Shaping a minibinder for a Zf-RVT domain surface

A surface that mixes aromatic and aliphatic side chains with lysine and arginine poses a double problem: a binder has to cover the greasy parts while leaving the charged groups either paired or in water. The site here was of that kind, on a Zf-RVT domain-containing protein from Cephalotus follicularis. All structures and all verdicts on binding below came from computation, and none from experiment.

The target sequence, possibly just one domain of the protein: MRIPKHAFILWLALCRAHKTMDKLVAVGVLQSDLCAFHCGERESLEHLFFQCPFSAFIWKEVLGKCNISRPGLLWWEDVQWMTRHTKGNNFPASLRKLALAAAVYHIWLERKRRCFKNSFLPPQEIVREVGFDVAGKLANSKGIQNSERHNSLCVNWGIP

The starting minibinder, 64 residues long: SEEKKRRLREFLYTPEARNFGNFVRFLRSLGVEMSEEEIRFYFENLAEALENPEGIEAMVDDIL

Here is the predicted structure of the unmutated complex.
Amino acid sequence: MRIPKHAFILWLALCRAHKTMDKLVAVGVLQSDLCAFHCGERESLEHLFFQCPFSAFIWKEVLGKCNISRPGLLWWEDVQWMTRHTKGNNFPASLRKLALAAAVYHIWLERKRRCFKNSFLPPQEIVREVGFDVAGKLANSKGIQNSERHNSLCVNWGIP
Amino acid sequence: SEEKKRRLREFLYTPEARNFGNFVRFLRSLGVEMSEEEIRFYFENLAEALENPEGIEAMVDDIL
């Protein structure tokens, strides 16, 4: 189960392909590697996912919606944790996979938006957009329509 | 098809892929029906995809 655009952006992050500010300074495109979310820290892939206060808030909220009570980890550690705890195609595993991809996608989209446009979304709106995409995908799933085994997760995500 | 994926992969590494008009025309020549807005999404992330062969493969699989 996947949302194509989300899966694509997540794969780029797994390959460490995102053009973060540190990389752009290193090749001479920019003079400053300060984070686009204006947190005062330098932007690396690890900062963007999910050490920045902006992205850390979003990821913690998304984890909470998955009934995961922990802060964000370093990118590689979070990926390993998710790999270990998202085995199979059951509902909780599918939800966690979709949630990670949606969070990465929407944070990256907002980071690009802040680089190239005057329109800024607050982190709470990013959480809402993650929720809409994940809930929309799961609501159209045959398994969800015929099951209520995971009521707390369905309540958290607004899935009927 | 595998042949369309091979042609797209080869195109994405060319300088011609760095022009949006050429990018759209090439995708249309492969029968891709995506809106220009969706095509622009992939075009705007081409530089990232080019960092690794896996990124290019992910883009090819997503488009085709």

The binder engaged the target through its third and fourth helices and the loop between them. Its Phe41, Tyr42, Ala58 and Met59 gathered around target Phe8, while its Glu48, Glu51 and Asp62 formed salt bridges with target Lys112, Lys19 and Arg2, respectively. All mutations were in the binder, and each mutant was built on and compared with the best sequence so far, the working design.

Phenylalanine in place of Met59 and glutamate in place of Asp62, both in the fourth helix, ranked higher. Phe59 lay against target Phe8 as the methionine had. Glu62 kept the salt bridge to target Arg2 but leaned on target Phe8 instead of Pro4, while binder Asn45 left that ring. Aromatic pairing or the acid's longer reach could have helped, and both mutations entered the working design.

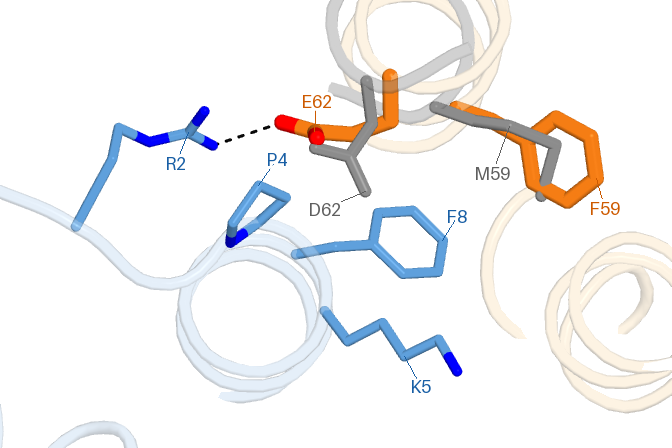
Phe59 and Glu62 in place of Met59 and Asp62 near target Arg2, Pro4 and Phe8, with old side chains gray, new ones orange and target residues blue. Dashes in these pictures mark polar contacts in a single prediction; the text counts only contacts that most of the models share.

With asparagine in place of Glu51 and glutamate in place of Ala58, the mutant ranked far lower. It could not be placed reliably on the target, so only the old contacts offered clues. Glu51, in the third helix, had paired with target Lys19, and Ala58 had rested on target Phe8 and Trp11. Pushing a carboxylate against those rings may have been costly, though neither mutation was tested alone.

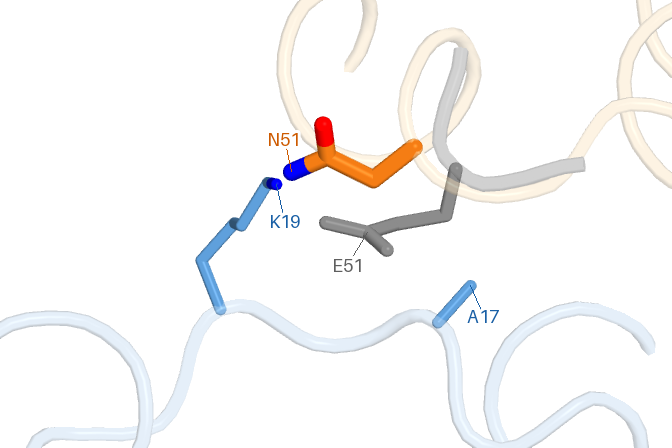
Asparagine in place of Glu51, overlaid on the earlier pose beside target Ala17 and Lys19.

Aspartate in place of both Pro15 and Glu62 also ranked far lower, leaving the binding mode uncertain. Binder Pro15 sat in a loop with no lasting target contact, whereas Glu62 had reached target Arg2 and Phe8. Since Asp62 had made its salt bridge in the starting design, losing the proline's backbone restraint was a plausible but unproven cause.

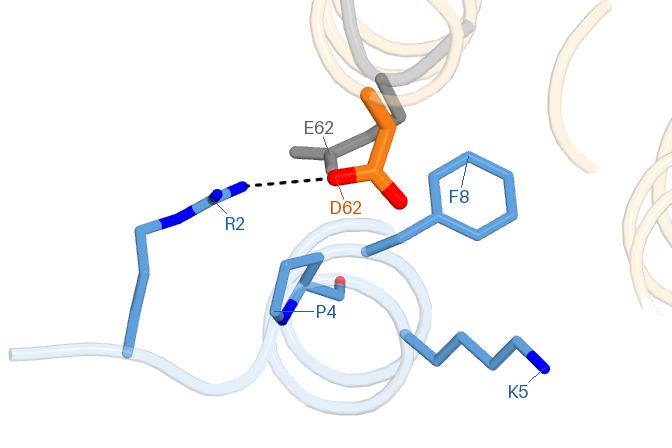
Aspartate in place of Glu62 near target Arg2, Pro4 and Phe8.

Glutamate in place of Ala47, together with leucine in place of both Ala49 and Phe59, ranked far below the working design. No dependable complex emerged. In the third helix, Ala47 had touched target Lys19 and Ala49 had grazed target Phe8 and Leu12, while Phe59 met the same Phe8 from the fourth. Reshaping two neighbors of that ring at once may have spoiled the fit.

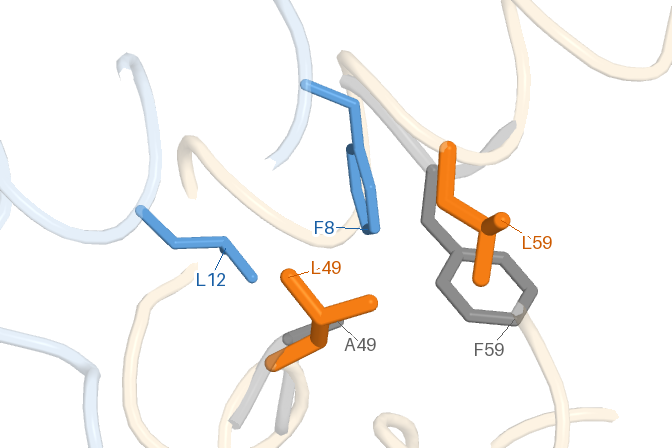
Leucine in place of Ala49 and Phe59, overlaid on the earlier pose with target Phe8 and Leu12.

A mutant with tryptophan in place of Phe41 and methionine in place of Glu51 ranked much lower. Its position on the target was unresolved. Phe41 had nestled among target Lys5, Phe8, Ile9 and Tyr105, where a larger indole might not fit, and methionine could not reproduce the ion pair with target Lys19. The two effects could not be separated.

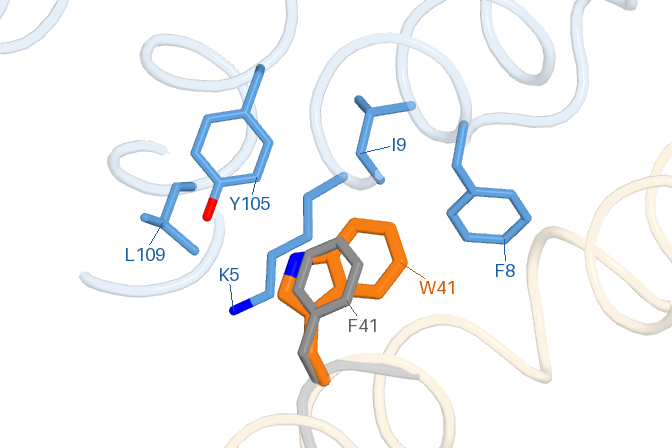
Tryptophan in place of Phe41, overlaid on the earlier pose among target Lys5, Phe8, Ile9 and Tyr105.

Tyrosine in place of Asn52, on its own, ranked far lower. The asparagine, in the loop joining the two contact helices, had only brushed target Cys15 and Ala17, yet the mutant yielded no trustworthy arrangement. Such light contacts did not explain the loss; perhaps the turn accommodated a bulky ring poorly.

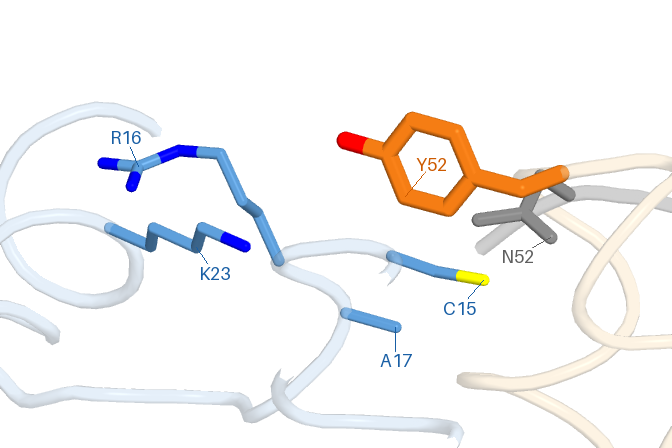
Tyrosine in place of Asn52 near target Cys15, Arg16 and Ala17.

Arginine in place of Glu54 ranked higher and was carried forward. Both residues, early in the fourth helix, lay against target Trp11 and made a backbone hydrogen bond to it, so no new contact accounted for the gain. A guanidinium group can interact favorably with an indole, and it may have suited this spot better than a carboxylate.

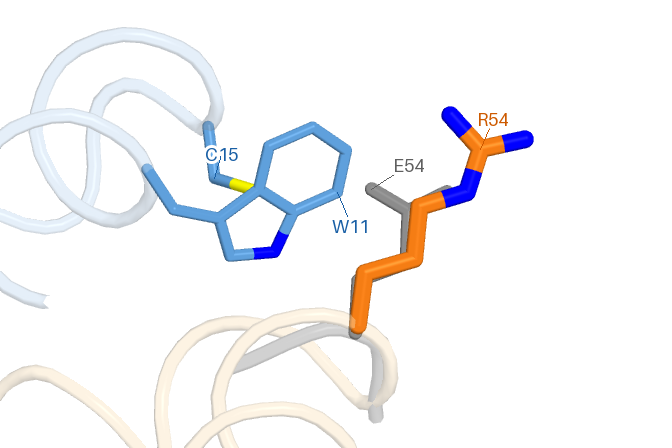
Arginine in place of Glu54 beside target Trp11 and Cys15.

Tyrosine in place of Phe41, aspartate in place of Glu48 and leucine in place of Glu62 together ranked far lower. The binder shifted, and Tyr41 held only target Phe8. Glu48 had stretched along target Ala17, His18, Lys19 and Trp108 and paired with Lys112, but Asp48 merely skimmed Ala17. Leu62 gave up the bridge to target Arg2. Hydrogen bonds from binder Glu44 and Asn45 to target Lys112 and Trp108 also vanished, and fresh contacts with target Pro4, Trp11 and Leu12 apparently could not replace that polar network.

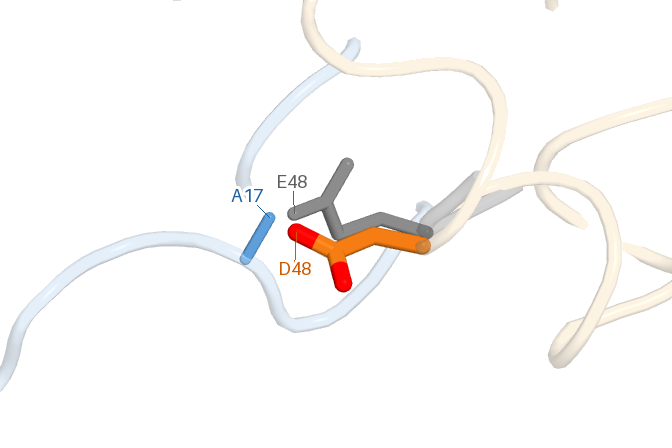
Aspartate in place of Glu48 near target Ala17, with the old binder overlaid on the new pose.

Combining tyrosine in place of Phe41 with phenylalanine in place of both Arg54 and Glu62 gave a mutant that ranked much lower. It had no well-defined docking. The mutations added a hydroxyl to a well-surrounded ring and removed the charges beside target Trp11 and Arg2, any of which could have hurt.

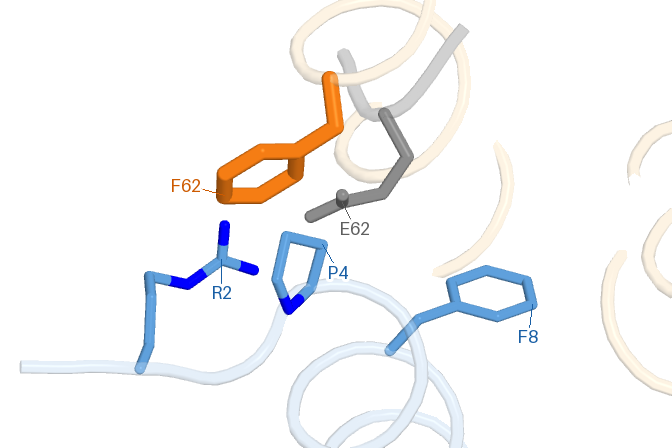
Phenylalanine in place of Glu62, overlaid on the earlier pose with target Arg2, Pro4 and Phe8.

Aspartate in place of Glu38 ranked far higher. The glutamate, in the third helix, had simply rested against target Lys5; the aspartate kept that contact and added a salt bridge. With the charge unchanged, the likely advantage was geometric, one less methylene setting the carboxylate where the lysine could meet it. Asp38 joined the working design.

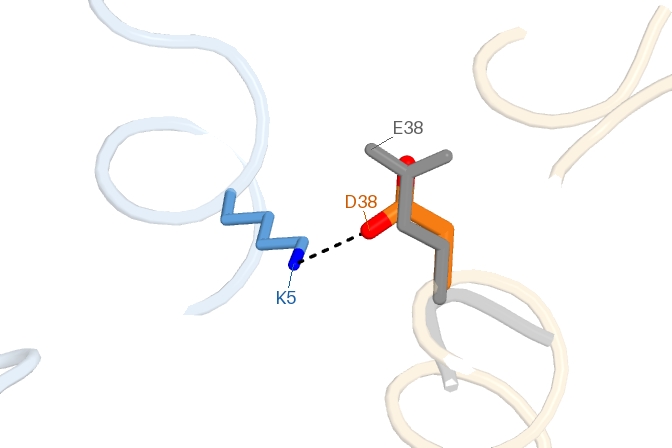
Aspartate in place of Glu38 beside target Lys5.

With aspartate in place of both Glu51 and Asn52, and leucine in place of Glu62, the design ranked far lower. Asp51 still paired with target Lys19 but lost its packing there and on Ala17, while Asp52 moved from target Cys15 to Ala17. Leu62 touched target Pro4 and Phe8 but could not pair with Arg2. Binder Phe41 also came off target Phe8. These losses seemingly outweighed new hydrogen bonds from binder Tyr42 and Asn45.

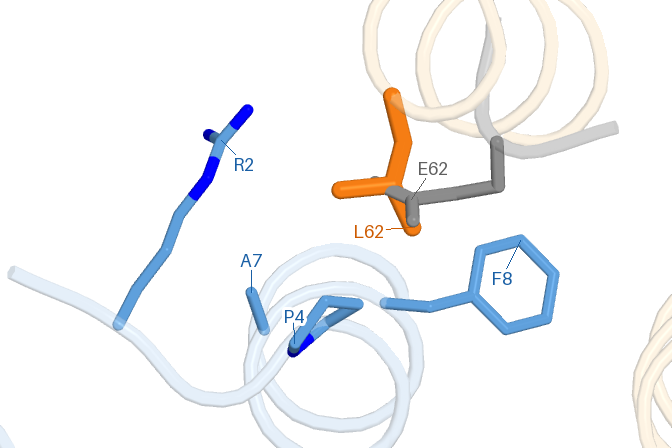
Leucine in place of Glu62 near target Arg2, Pro4 and Phe8.

Aspartate in place of Arg54 ranked lower. The backbone hydrogen bond and packing with target Trp11 survived, but a contact that the arginine by then made with target Cys15 did not. Arginine had now outranked both acids here, suggesting a preference for its length, its positive charge or both.

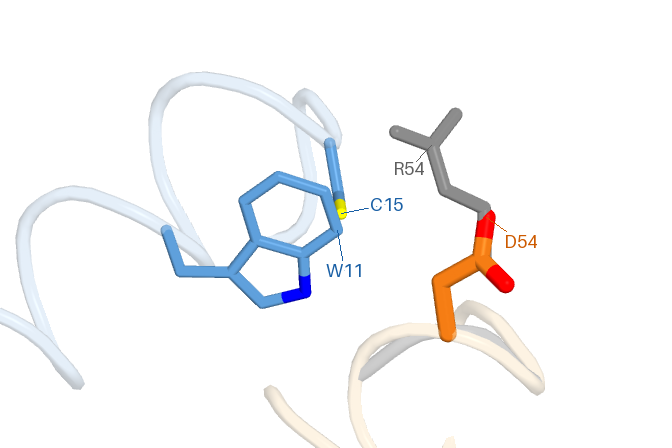
Aspartate in place of Arg54 beside target Trp11 and Cys15.

Phenylalanine in place of Ala49, valine in place of Arg54 and tyrosine in place of Phe59 ranked far lower as a set. No reliable pose was found. Added bulk could have crowded target Phe8 and Leu12, and valine, a modest helix former, lacked the reach that arginine had along target Trp11 and Cys15.

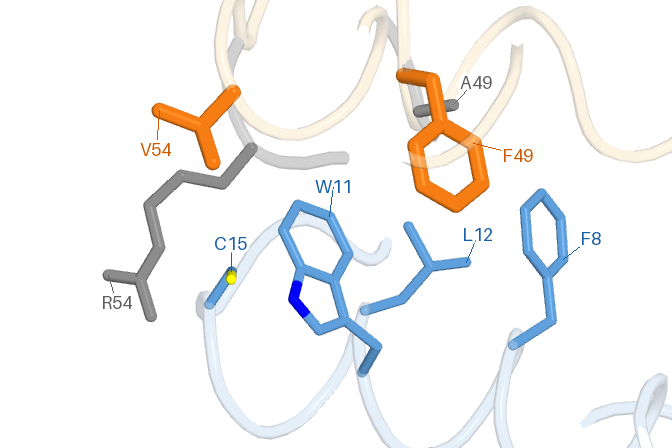
Phenylalanine in place of Ala49 and valine in place of Arg54, with target Phe8, Trp11, Leu12 and Cys15.

The single mutation of isoleucine in place of Gly55 ranked far lower. Where the fourth-helix glycine had scarcely met the target, isoleucine pressed on target Phe8, Trp11, Leu12 and Cys15. However, binder Glu48 lost its contact with target Trp108 and its bridge to Lys112. The side chain probably acted as a wedge, gaining local packing at the expense of the wider fit.

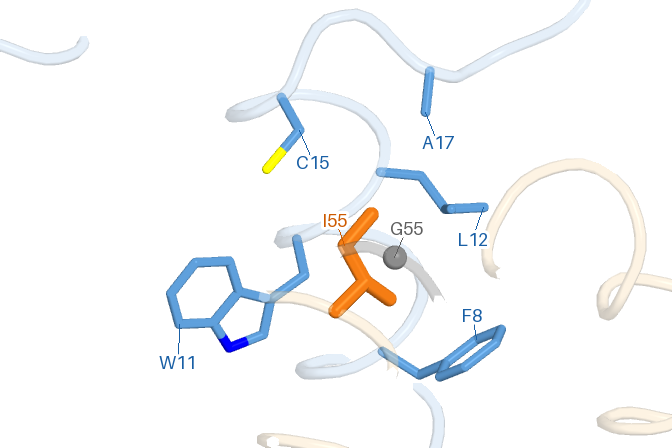
Isoleucine in place of Gly55 among target Phe8, Trp11, Leu12 and Cys15.

Threonine in place of binder Asn19 left the ranking essentially unchanged. Neither residue at this loop position engaged the target consistently, and the working design stayed as it was.

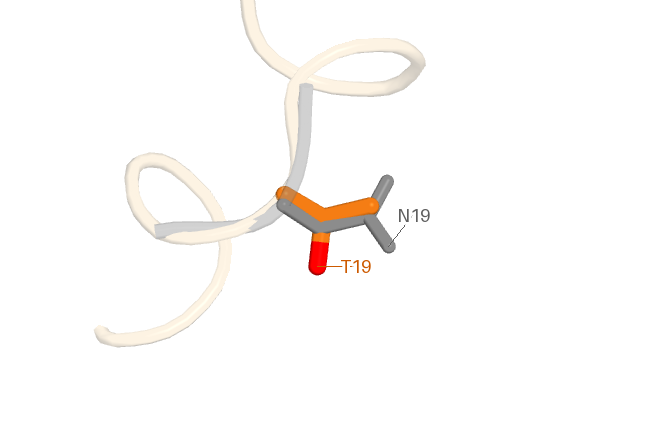
Threonine in place of binder Asn19, with no target residue near enough to draw.

Leucine in place of both Ala49 and Glu62 ranked much lower. Leu49 made fuller contact with target Phe8 and Leu12, and Leu62 lay on target Pro4 and Phe8, but the Arg2 salt bridge was gone. Binder Glu44 lost its backbone hydrogen bond to target Lys112, although binder Tyr42 and Asn45 gained hydrogen bonds. Extra hydrophobic contact appeared a poor trade for what it displaced.

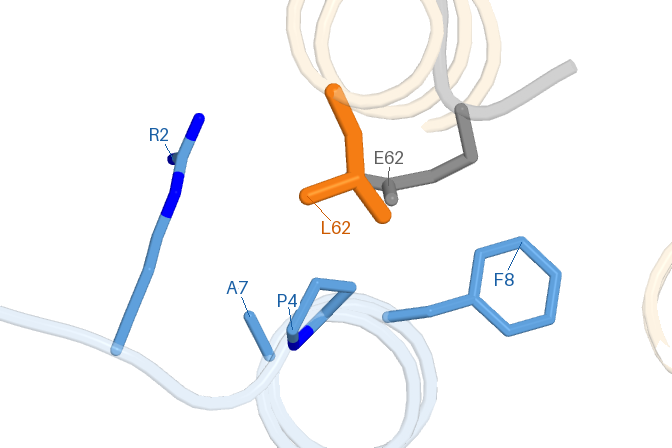
Leucine in place of Glu62 beside target Arg2, Pro4, Ala7 and Phe8.

Arginine in place of binder Lys5, threonine in place of Asn19 and glutamine in place of Glu51 ranked higher, and all three were kept. Neither Arg5, in the first helix, nor Thr19 had a persistent target contact. Gln51 still lay along target Ala17 and Lys19 but made no salt bridge, and binder Ala47 drew away from that lysine. The contacts did not explain the gain, though they showed that this bridge was dispensable here.

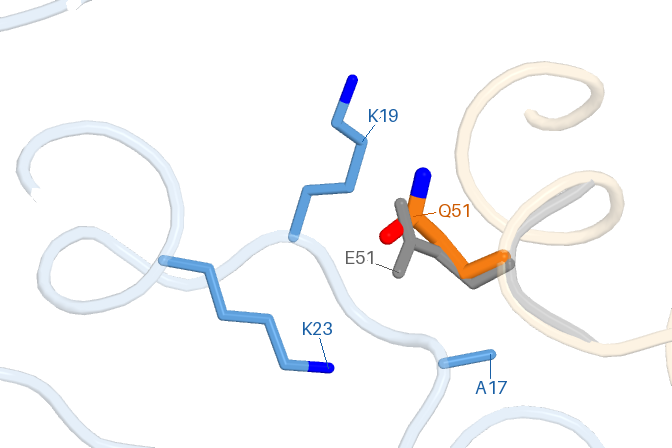
Glutamine in place of Glu51 near target Ala17, Lys19 and Lys23.

Tyrosine in place of Glu44, with aspartate in place of both Ala47 and Gln51, ranked far lower. Tyr44 preserved the backbone hydrogen bond to target Lys112, and Asp47, like the alanine, hardly reached target Lys19. Asp51 restored a salt bridge to that lysine but lost target Ala17. These modest changes left so large a fall unexplained, although neighboring acids on the third helix may have repelled one another.

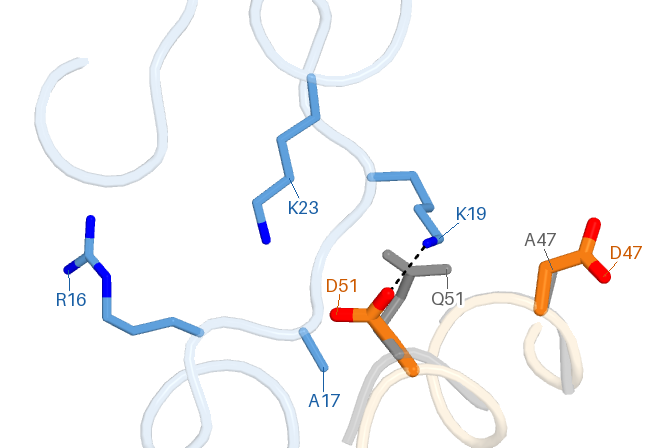
Aspartate in place of Gln51 and Ala47 near target Arg16, Ala17, Lys19 and Lys23.

A mutant carrying glutamate in place of Gly21 and tyrosine in place of Ala58 ranked far below the working design. Position 21, in the second helix, stayed clear of stable target contact. Tyr58 met target Phe8 and Trp11 as alanine had, but binder Asn52 and Arg54 lost their hydrogen bonds to target Cys15 and Trp11, and binder Glu62 left target Phe8. Despite gains along the third helix, the large ring may have levered the fourth out of position; an effect of Glu21 on the fold was also possible.

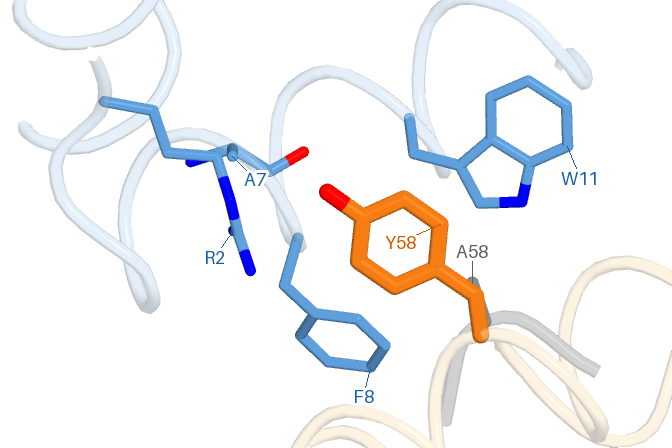
Tyrosine in place of Ala58 near target Arg2, Ala7, Phe8 and Trp11.

The best design overall carried Arg5, Thr19, Asp38, Gln51, Arg54, Phe59 and Glu62. It ranked far higher than the start, and its interface was predicted with confidence.

Its sequence: SEEKRRRLREFLYTPEARTFGNFVRFLRSLGVEMSEEDIRFYFENLAEALQNPRGIEAFVDEIL

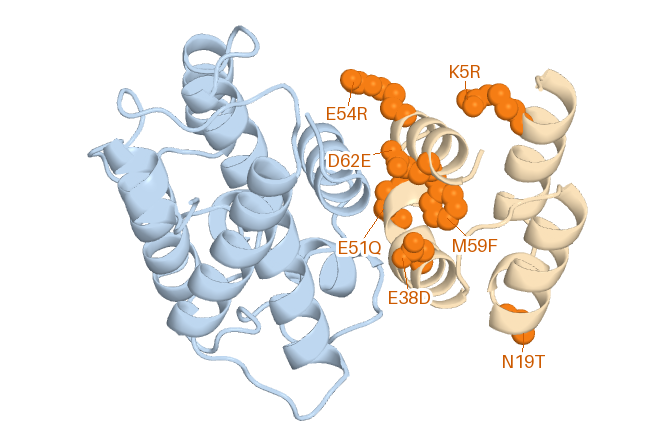
The whole final complex, with the target pale blue, the binder pale orange and side chains that differ from the start as orange spheres.

For this target, the predictions favored a closely fitted hydrophobic center, with binder Phe41, Tyr42, Ala58 and Phe59 around target Phe8, bordered by acids of suitable length: Asp38 for target Lys5, Glu48 for target Lys112 and Glu62 for target Arg2. Hydrogen bonds from the binder's Glu44 backbone, Asn45 and Asn52 reached target Lys112, Trp108 and Cys15, and neutral Gln51 sufficed beside target Lys19. The clearest preferences, each isolated by a single mutation, were aspartate over glutamate at binder position 38, arginine over an acid at 54, asparagine over tyrosine at 52 and glycine over isoleucine at 55. Less directly, through combined mutants, the predictions argued against enlarging binder Phe41, Ala49 or Ala58, shortening Glu48, or exchanging the acid at 62 for a hydrophobic side chain.